The DNA-binding domain of CusR, a bacterial activator of copper-resistance genes, offers a binder an awkward surface. Greasy side chains, several of them aromatic, lie close to charged ones of both signs, and flexible loops border the helices. A binder has to cover the greasy part without stranding a charge, and meet the charges without dragging water-loving groups into the greasy part.

Target, CusR: MTRGATRITLTSKEFTLLEFFLRHQGEVLPRSLIASQVWDMNFDSDTNAIDVAVKRLRAKIDNDFEPKLIQTVRGVGYMLEVPDGR

Starting design, a 91-residue minibinder: MSERERERERERERKEEREEELEERAEEAIERFKKERKRDGGSPSEILSRILRDFLEAFRSIQKEGGDDDEDLRDLFVDLLFMIIKKARKA

The two are predicted to dock like this:
């Protein structure tokens, strides 16, 4: 089976975001932490860029999963959690 | 001219080797999940989480061997990552 039919192509930023989530699975990551670790601290006052990037990443990787891998923790940030399998 | 062609061929071979190694590590991750789930009886999500983290580390190690940014290797990693997750859910 070729991978080309369902290939996922991430931008460098989207990949860096995914990598950060993978290293911190099950941890709620505040927007400020994501900004500093993924955006080189240039985005302290621009949390919209983070929300847009997460939305784009979700659109590429999360549509095929139930429950979703990326969770929003309202008022705090985001968390990646792998399926429980139950 | 001839030297340029030989260098391109060697680079293609090294790229193929890195991709094959990454695929081998993904298959090992799936087998490890099946084995640990049977032995441990514990949380499948905790087992899978550790395996995915180890798979990421393997990708970074392989990537550094070949130089920094092979976008094809990165795309392959992402494809394999989600294959591991999907197969773990079926196991």

On the target, F15, L18, L22, I61, F65, L69 and V82 supply the grease, while R7, E19, R23, D64 and D84 supply the charge. The binder meets them with two helices, helix 2 and helix 3. Each round below starts from the best design so far. All structures and all effects on binding here are computed estimates, and none has been tested by experiment.

## Round 1: D72E

Binder residue D72 sits on helix 3, near the target's R7. What does one extra carbon in the side chain do, with the charge unchanged?

Almost nothing: D72E is predicted to bind about as well as the starting design, which remains the best so far. D72 only grazes R7, and E72 has no lasting contact with the target. A contact that slight probably had little to lose.

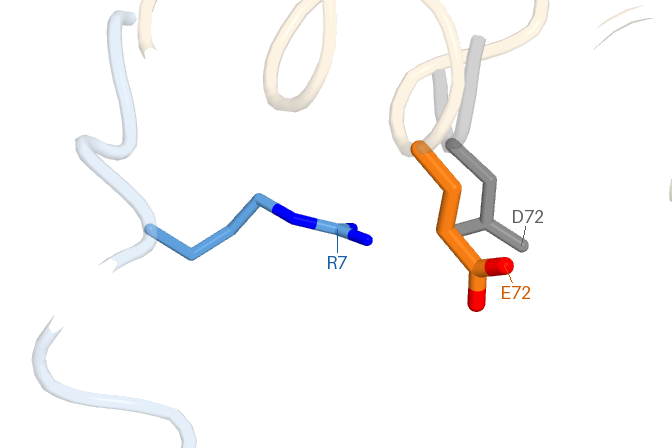
Close-up of D72E, with the old side chain gray, the new one orange and the target's R7 blue. Throughout, dashed lines are the polar contacts of just the one model drawn; only those that persist from model to model count as bonds in the text.

## Round 2: L56S

L56 is a greasy residue on helix 2 of the binder. What if it becomes the small, polar S?

L56S is predicted to bind far more weakly, so the starting design stays in place. L56 lies against the target's E19 and R23, where it can cover the carbon-rich stretches of both side chains. S56 is not placed confidently in the model, so its own contacts can't be read. The likely reason for the loss is that S is too small and too polar to replace that greasy cover.

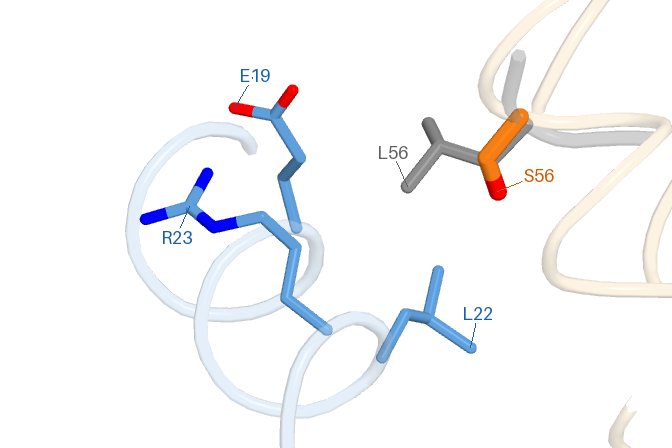
Close-up of L56S, with the target's E19, L22 and R23.

## Round 3: D79E

D79, on helix 3 of the binder, carries a negative charge close to the target's R7 and I8. Does a longer acid do better here?

The calculation shows no real preference, and D79E is not carried forward. D79 touches R7, and its side chain hydrogen-bonds to the backbone of I8. E79 gives up the I8 bond and forms a salt bridge with R7. One polar contact seems to have been traded for another of similar worth.

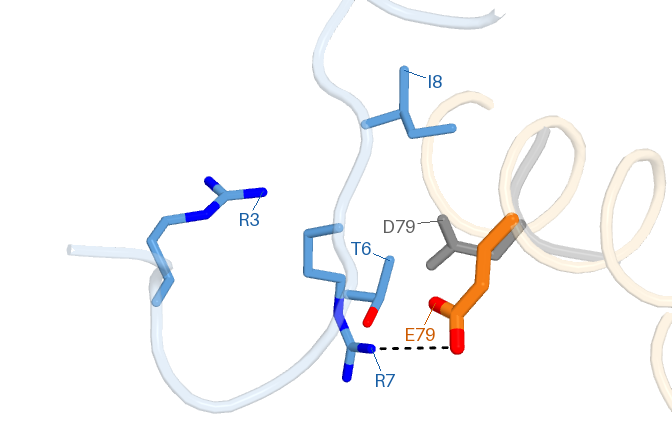
Close-up of D79E, with the target's R3, T6, R7 and I8.

## Round 4: L52Q

L52 is on helix 2 of the binder, by the target's Q25 and V82. Can a polar side chain of similar length stand in for it?

L52Q is inferior by the score, and the starting design stays the best so far. Both L52 and Q52 only skim Q25 and V82, so the direct contacts don't account for the loss. One change appears nearby: the backbone of the binder's S49 no longer hydrogen-bonds to Q25. Trading a greasy side chain for a polar one beside V82 may also cost something.

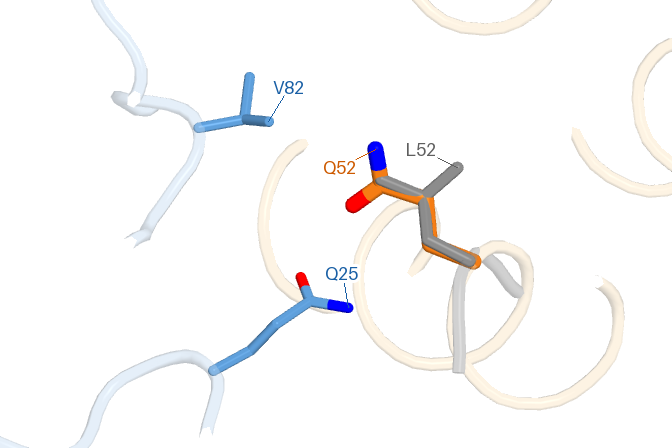
Close-up of L52Q, with the target's Q25 and V82.

## Round 5: S49T/F77L

Two swaps arrive together. S49T adds a methyl group on helix 2, and F77L removes an aromatic ring on helix 3. How does the pair fare?

The pair is predicted to be badly damaging and is dropped. T49 keeps a side-chain hydrogen bond to the target's Q25 but loses the one made by the binder's backbone. F77 lies against the target's F15 and L22, whereas L77 reaches only F15. Elsewhere, the binder's R74 loses its bond to S12, D79 its bond to the backbone of I8, and F82 its contact with F65. R89 and I85 pick up new contacts, evidently not enough to compensate. The smaller side chain at 77 may leave grease uncovered, but the two swaps can't be separated here.

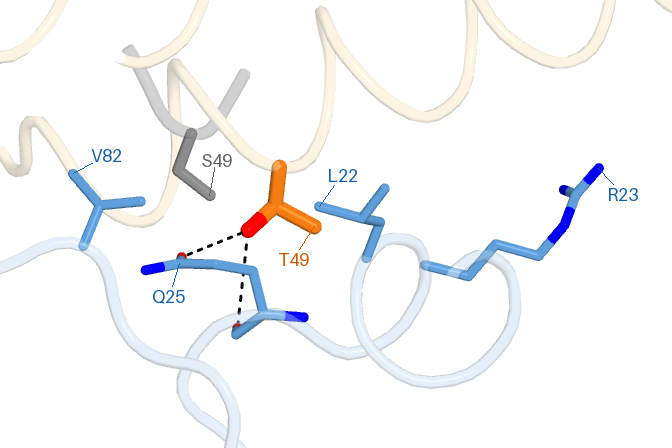
Close-up of S49T, one of the two swaps, with the target's L22, R23, Q25 and V82.

## Round 6: D79S

Back at position 79 of the binder, what if the negative charge goes altogether and a small S takes its place?

D79S is predicted to be tolerated, with no clear change in binding, and the starting design holds its place. The contacts with the target's R7 and I8 disappear, and S79 hydrogen-bonds to the backbone of T6 instead. The binder's F82 also gains L18, and R89 gains F65. With E and S both scoring level with D, an acid at 79 seems to be optional.

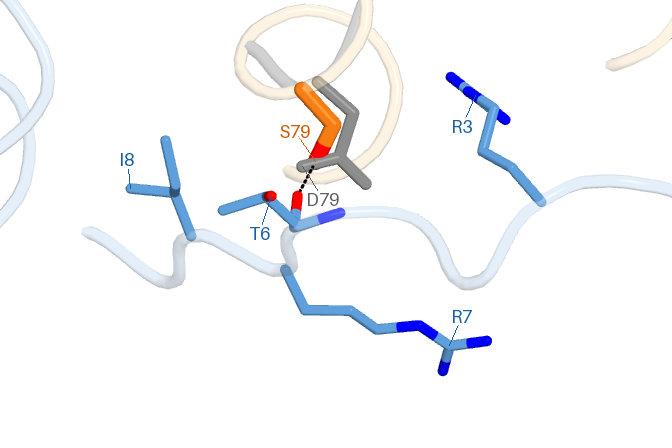
Close-up of D79S, with the target's R3, T6, R7 and I8.

## Round 7: E57K

E57, on helix 2 of the binder, faces the target's R23. What happens when its charge is reversed?

E57K is strongly disfavored by the calculation and goes no further. E57 forms a salt bridge with R23. K57 has no lasting contact with the target, and the neighboring L56 loses its hold on R23 as well. Two positive charges repel each other, which is the probable reason for so large a predicted loss.

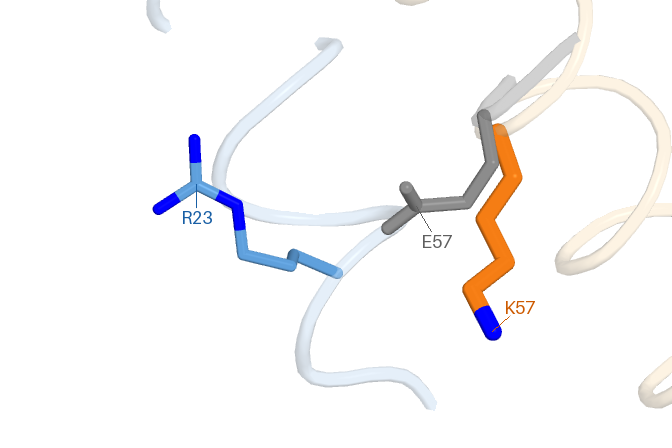
Close-up of E57K, with the target's R23.

## Round 8: R53T/D79E

R53T shortens a charged residue on helix 2, and D79E returns on helix 3. Do they achieve more together?

They don't: the pair is predicted to bind about as tightly as the starting design, which is kept. R53 only brushes the target's L22, R23 and Q25, while T53 forms a hydrogen bond with Q25. E79 now rests against T2 and no longer against R7. The new bond at 53 may simply replace one that Q25 would otherwise make with water.

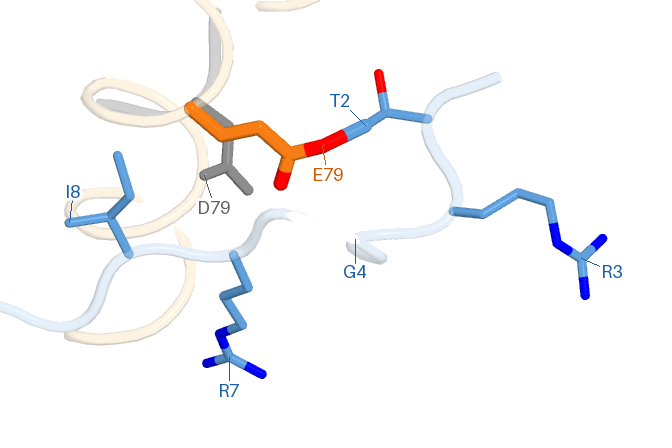
Close-up of D79E, one of the two swaps, with the target's T2, R3, G4, R7 and I8.

## Round 9: R89L

R89 lies toward the end of helix 3 of the binder, near the target's F65 and P83. Is a long positive side chain or a greasy one the better fit?

The greasy one: R89L is predicted to bind more tightly and becomes the best design so far. R89 makes a hydrogen bond to the backbone of E66. L89 gives that up and lies against F65 and P83, while the binder's S45 gains V82 and F82 gains L18. A greasy side chain suits these greasy neighbors, and it has no charge to strip of water.

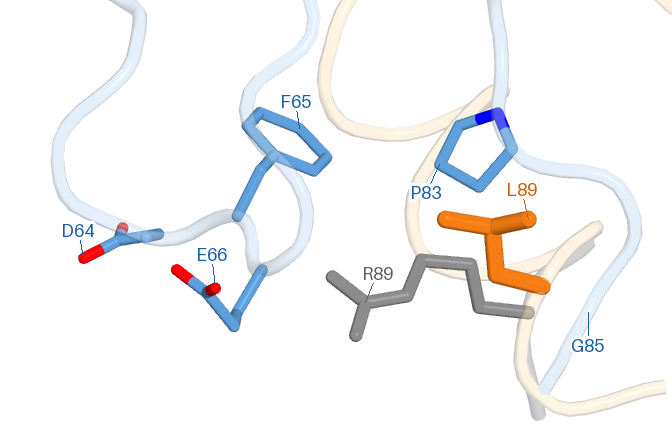
Close-up of R89L, with the target's D64, F65, E66, P83 and G85.

## Round 10: S49R

With L89 now in place, S49 on helix 2 of the binder becomes the much larger, charged R. Is there room for it?

There seems to be, since S49R is predicted to be neutral, and the design with L89 stays the best so far. R49 keeps the backbone hydrogen bond to the target's Q25 and swaps the side-chain bond for a broader contact with the same residue. Nearby, the binder's S43 gains a bond to D84 while S45 loses V82. Small gains and losses like these plausibly cancel.

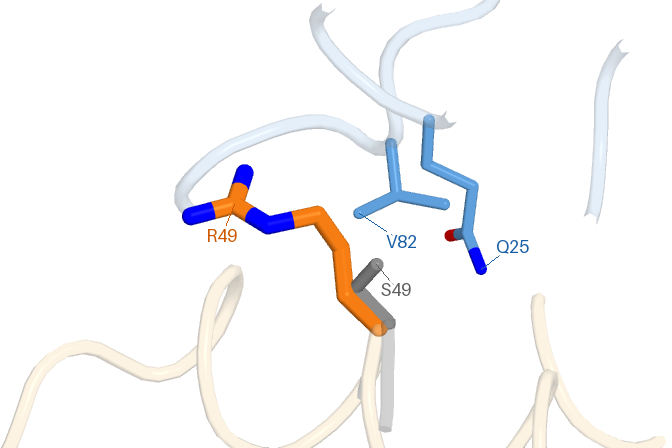
Close-up of S49R, with the target's Q25 and V82.

## Round 11: R53F/L89H

R53F puts an aromatic ring on helix 2, and L89H replaces the recently gained L with a more polar ring. What does the pair do?

It is predicted to bind worse, so L89 stays. F53 lies against the target's R23. H89 leaves F65 and P83 for P67, and the binder's F82 loses both L18 and F65. Replacing L89 with something more polar probably hurts at this greasy spot, though R53F came along and may share the blame.

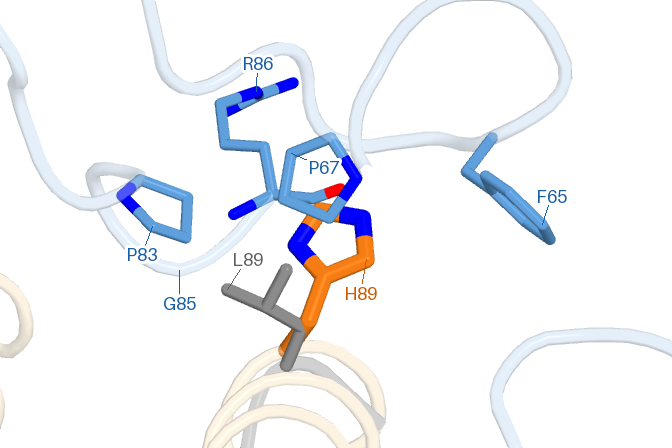
Close-up of L89H, one of the two swaps, with the target's F65, P67, P83, G85 and R86.

## Round 12: E23I

E23, on helix 1 of the binder, lies away from the main contact surface and near the target's R3. Does its charge matter?

Not noticeably: E23I leaves the predicted binding where it was, and the best design so far is unchanged. E23 forms a salt bridge with R3, and I23 has no lasting contact. A salt bridge exposed to water often adds little, which would fit this result.

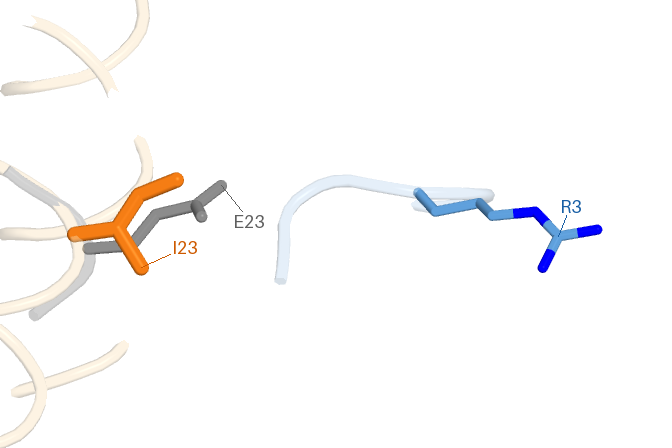
Close-up of E23I, with the target's R3.

## Round 13: E23D/K86M

E23D shortens the acid on helix 1, and K86M takes the charge off a helix 3 residue near the target's D64. Can the binder spare both?

The pair is disfavored by the calculation and is not kept. D23 loses the salt bridge with R3, much as I23 did without harm. K86 touches D64 and F65 and forms a salt bridge with D64, whereas M86 merely grazes E66. The binder's F82 also loses L18, and I85 and L89 lose F65. Suspicion falls on the missing positive charge opposite D64, but K86M was not tried alone.

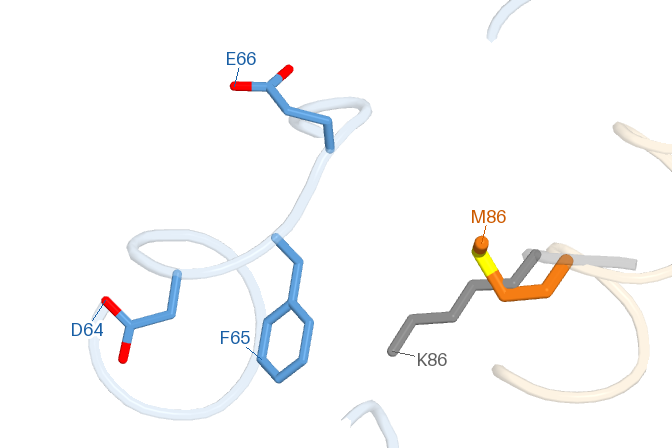
Close-up of K86M, one of the two swaps, with the target's D64, F65 and E66.

## Round 14: E19T/L48K

E19T alters a helix 1 residue of the binder that doesn't touch the target. L48K puts a positive charge on helix 2, beside the target's V82 and D84. Does the new charge find a partner?

It does, yet the pair is predicted to bind far more weakly and is dropped. L48 lies against V82. K48 still touches V82, and adds a salt bridge with D84 and side-chain hydrogen bonds to the backbone of V82 and P83. Meanwhile the binder's S45 loses V82, F82 loses L18 and I85 loses F65. The gains at 48 don't explain the result. The cost of stripping water from a charge may outweigh them, and E19T can't be fully excluded.

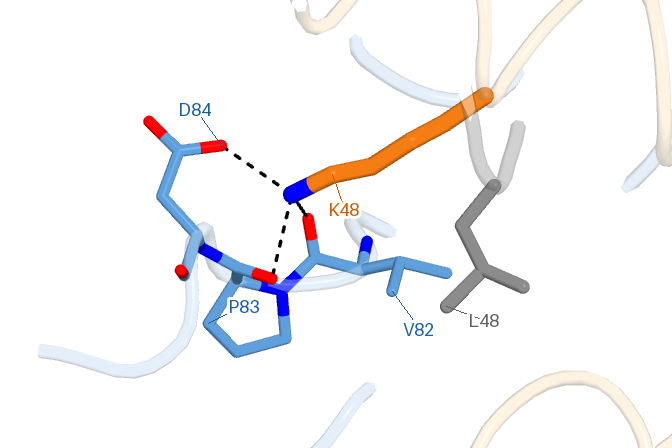
Close-up of L48K, one of the two swaps, with the target's V82, P83 and D84.

## Round 15: R53E

Position 53, on helix 2 of the binder, now turns from positive to negative. With the target's R23 nearby, does that help?

R53E makes no clear difference to the predicted binding, and R53 stays. Like R53, E53 only skims L22, R23 and Q25. The binder's D79 loses its salt bridge with R7, again without visible cost. Contacts this light probably give a charge little to act on.

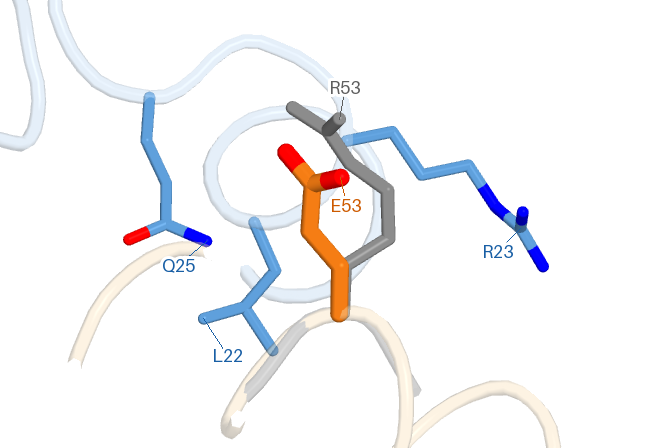
Close-up of R53E, with the target's L22, R23 and Q25.

## Round 16: S45R

S45 is near the start of helix 2 of the binder, close to the target's V82 and D84. Does a long, positive side chain gain from the acids there?

It gains contacts but no advantage by the score, so S45 stays. S45 touches V82 and D84, and its backbone hydrogen-bonds to D84. R45 loses that bond, keeps both contacts, and adds a salt bridge with E81 and a side-chain bond to the backbone of V82. The cost of pulling R out of water may offset what it gains.

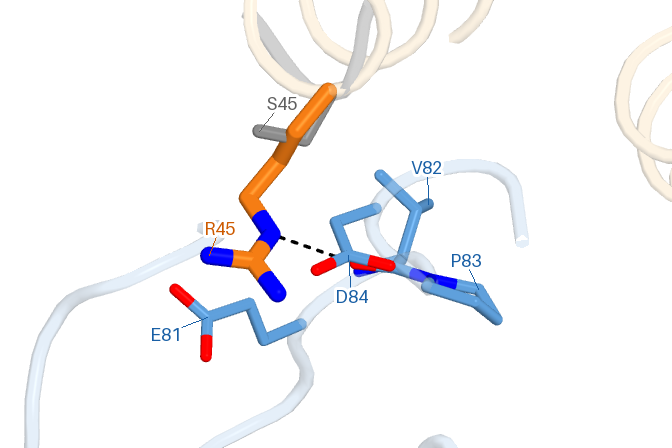
Close-up of S45R, with the target's E81, V82, P83 and D84.

## Round 17: S45K/S49R

Now both S residues on helix 2 become positive, K at 45 and R at 49. Do two charges manage what one didn't?

They are predicted to be tolerated and no more, and the best design so far stands. K45 and R49 each form a salt bridge with the target's E81. K45 loses V82 and the backbone bond to D84, while R49 keeps its backbone bond to Q25. Two positive charges sharing one acid probably gain less than two separate pairs would.

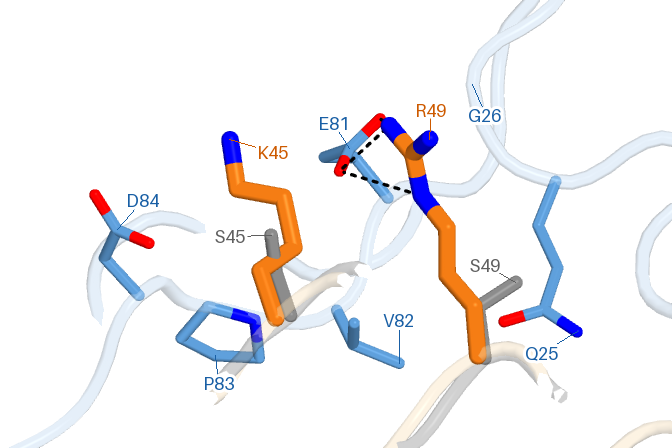
Close-up of S45K/S49R, with the target's Q25, G26, E81, V82, P83 and D84.

## Round 18: E23L

Position 23, on helix 1 of the binder, comes up once more, this time with L. Can grease earn something out here?

E23L scores level with the best design so far and is not adopted. The salt bridge with the target's R3 gives way to a contact with M1, and the binder's S45 loses V82. One greasy contact at the edge is apparently worth about as much as the salt bridge it replaces.

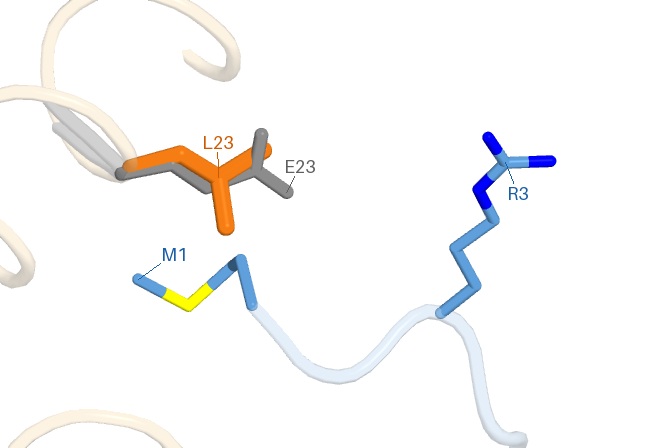
Close-up of E23L, with the target's M1 and R3.

## Round 19: P44N/F82L

P44N places a polar side chain near the start of helix 2, by the target's D84. F82L trades a ring for a smaller greasy group in the middle of helix 3. What does the pair do?

It is superior by the score and becomes the best design so far. P44 only brushes D84, while N44 hydrogen-bonds to it through its backbone and, through its side chain, to D84's own backbone. L82 keeps the target's I61 and F65 but gives up L18 and L69, and the binder's I85 picks up L69. The new bonds at 44 are a plausible source of the gain, but neither swap was tried alone.

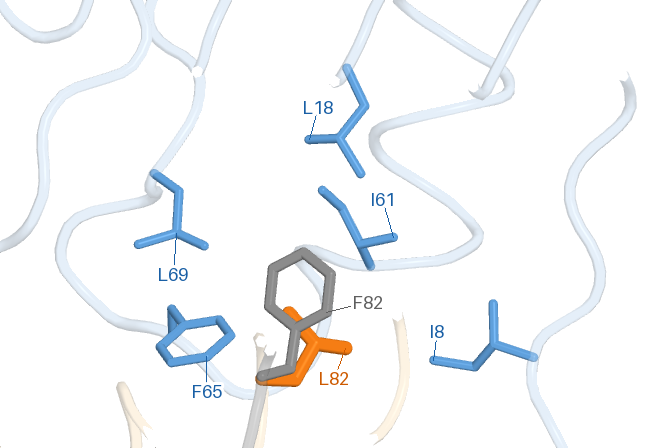
Close-up of F82L, one of the two swaps, with the target's I8, L18, I61, F65 and L69.

## The design that remains

The overall best carries P44N, F82L and R89L, and is predicted to bind better than the starting design.

Final design: MSERERERERERERKEEREEELEERAEEAIERFKKERKRDGGSNSEILSRILRDFLEAFRSIQKEGGDDDEDLRDLFVDLLLMIIKKALKA

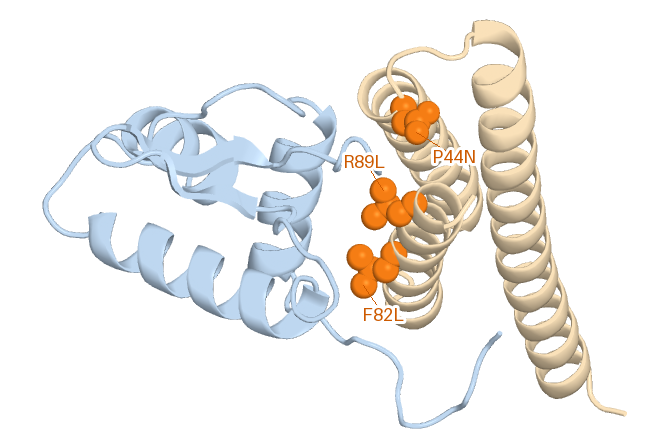
The whole final complex, with the target pale blue, the binder pale orange and the side chains that differ from the start shown as orange spheres.

## What this site asks for

The predictions favor a greasy face on helix 3 of the binder. L89 against the target's F65 and P83 is the clearest case, because R89L was tried alone. F77, V78, L81, L82 and I85 extend that face over F15, L22, I61, F65 and L69. Of these, V78, L81 and I85 were never changed, so their value is read from contacts only. L was accepted at 82 alongside P44N, while F77L was part of a pair that scored far worse.

On helix 2, the predictions favor grease at 56 and 52, and a negative charge at 57 to meet R23. L48 is probably best left greasy too, though L48K was tested only alongside E19T. K86 looks worth keeping opposite D64, with similar doubt. N44 may help by bonding to D84.

Positions 23, 45, 53, 72 and 79 each accepted at least one swap with little predicted change, and 49 accepted R. These are places to adjust other properties, not to look for large gains in binding.

What to avoid, by these predictions, is a positive charge facing R23, a small polar residue at 56, and the assumption that more hydrogen bonds or salt bridges mean tighter binding. K48 and R45 both gained such contacts, and neither design scored better.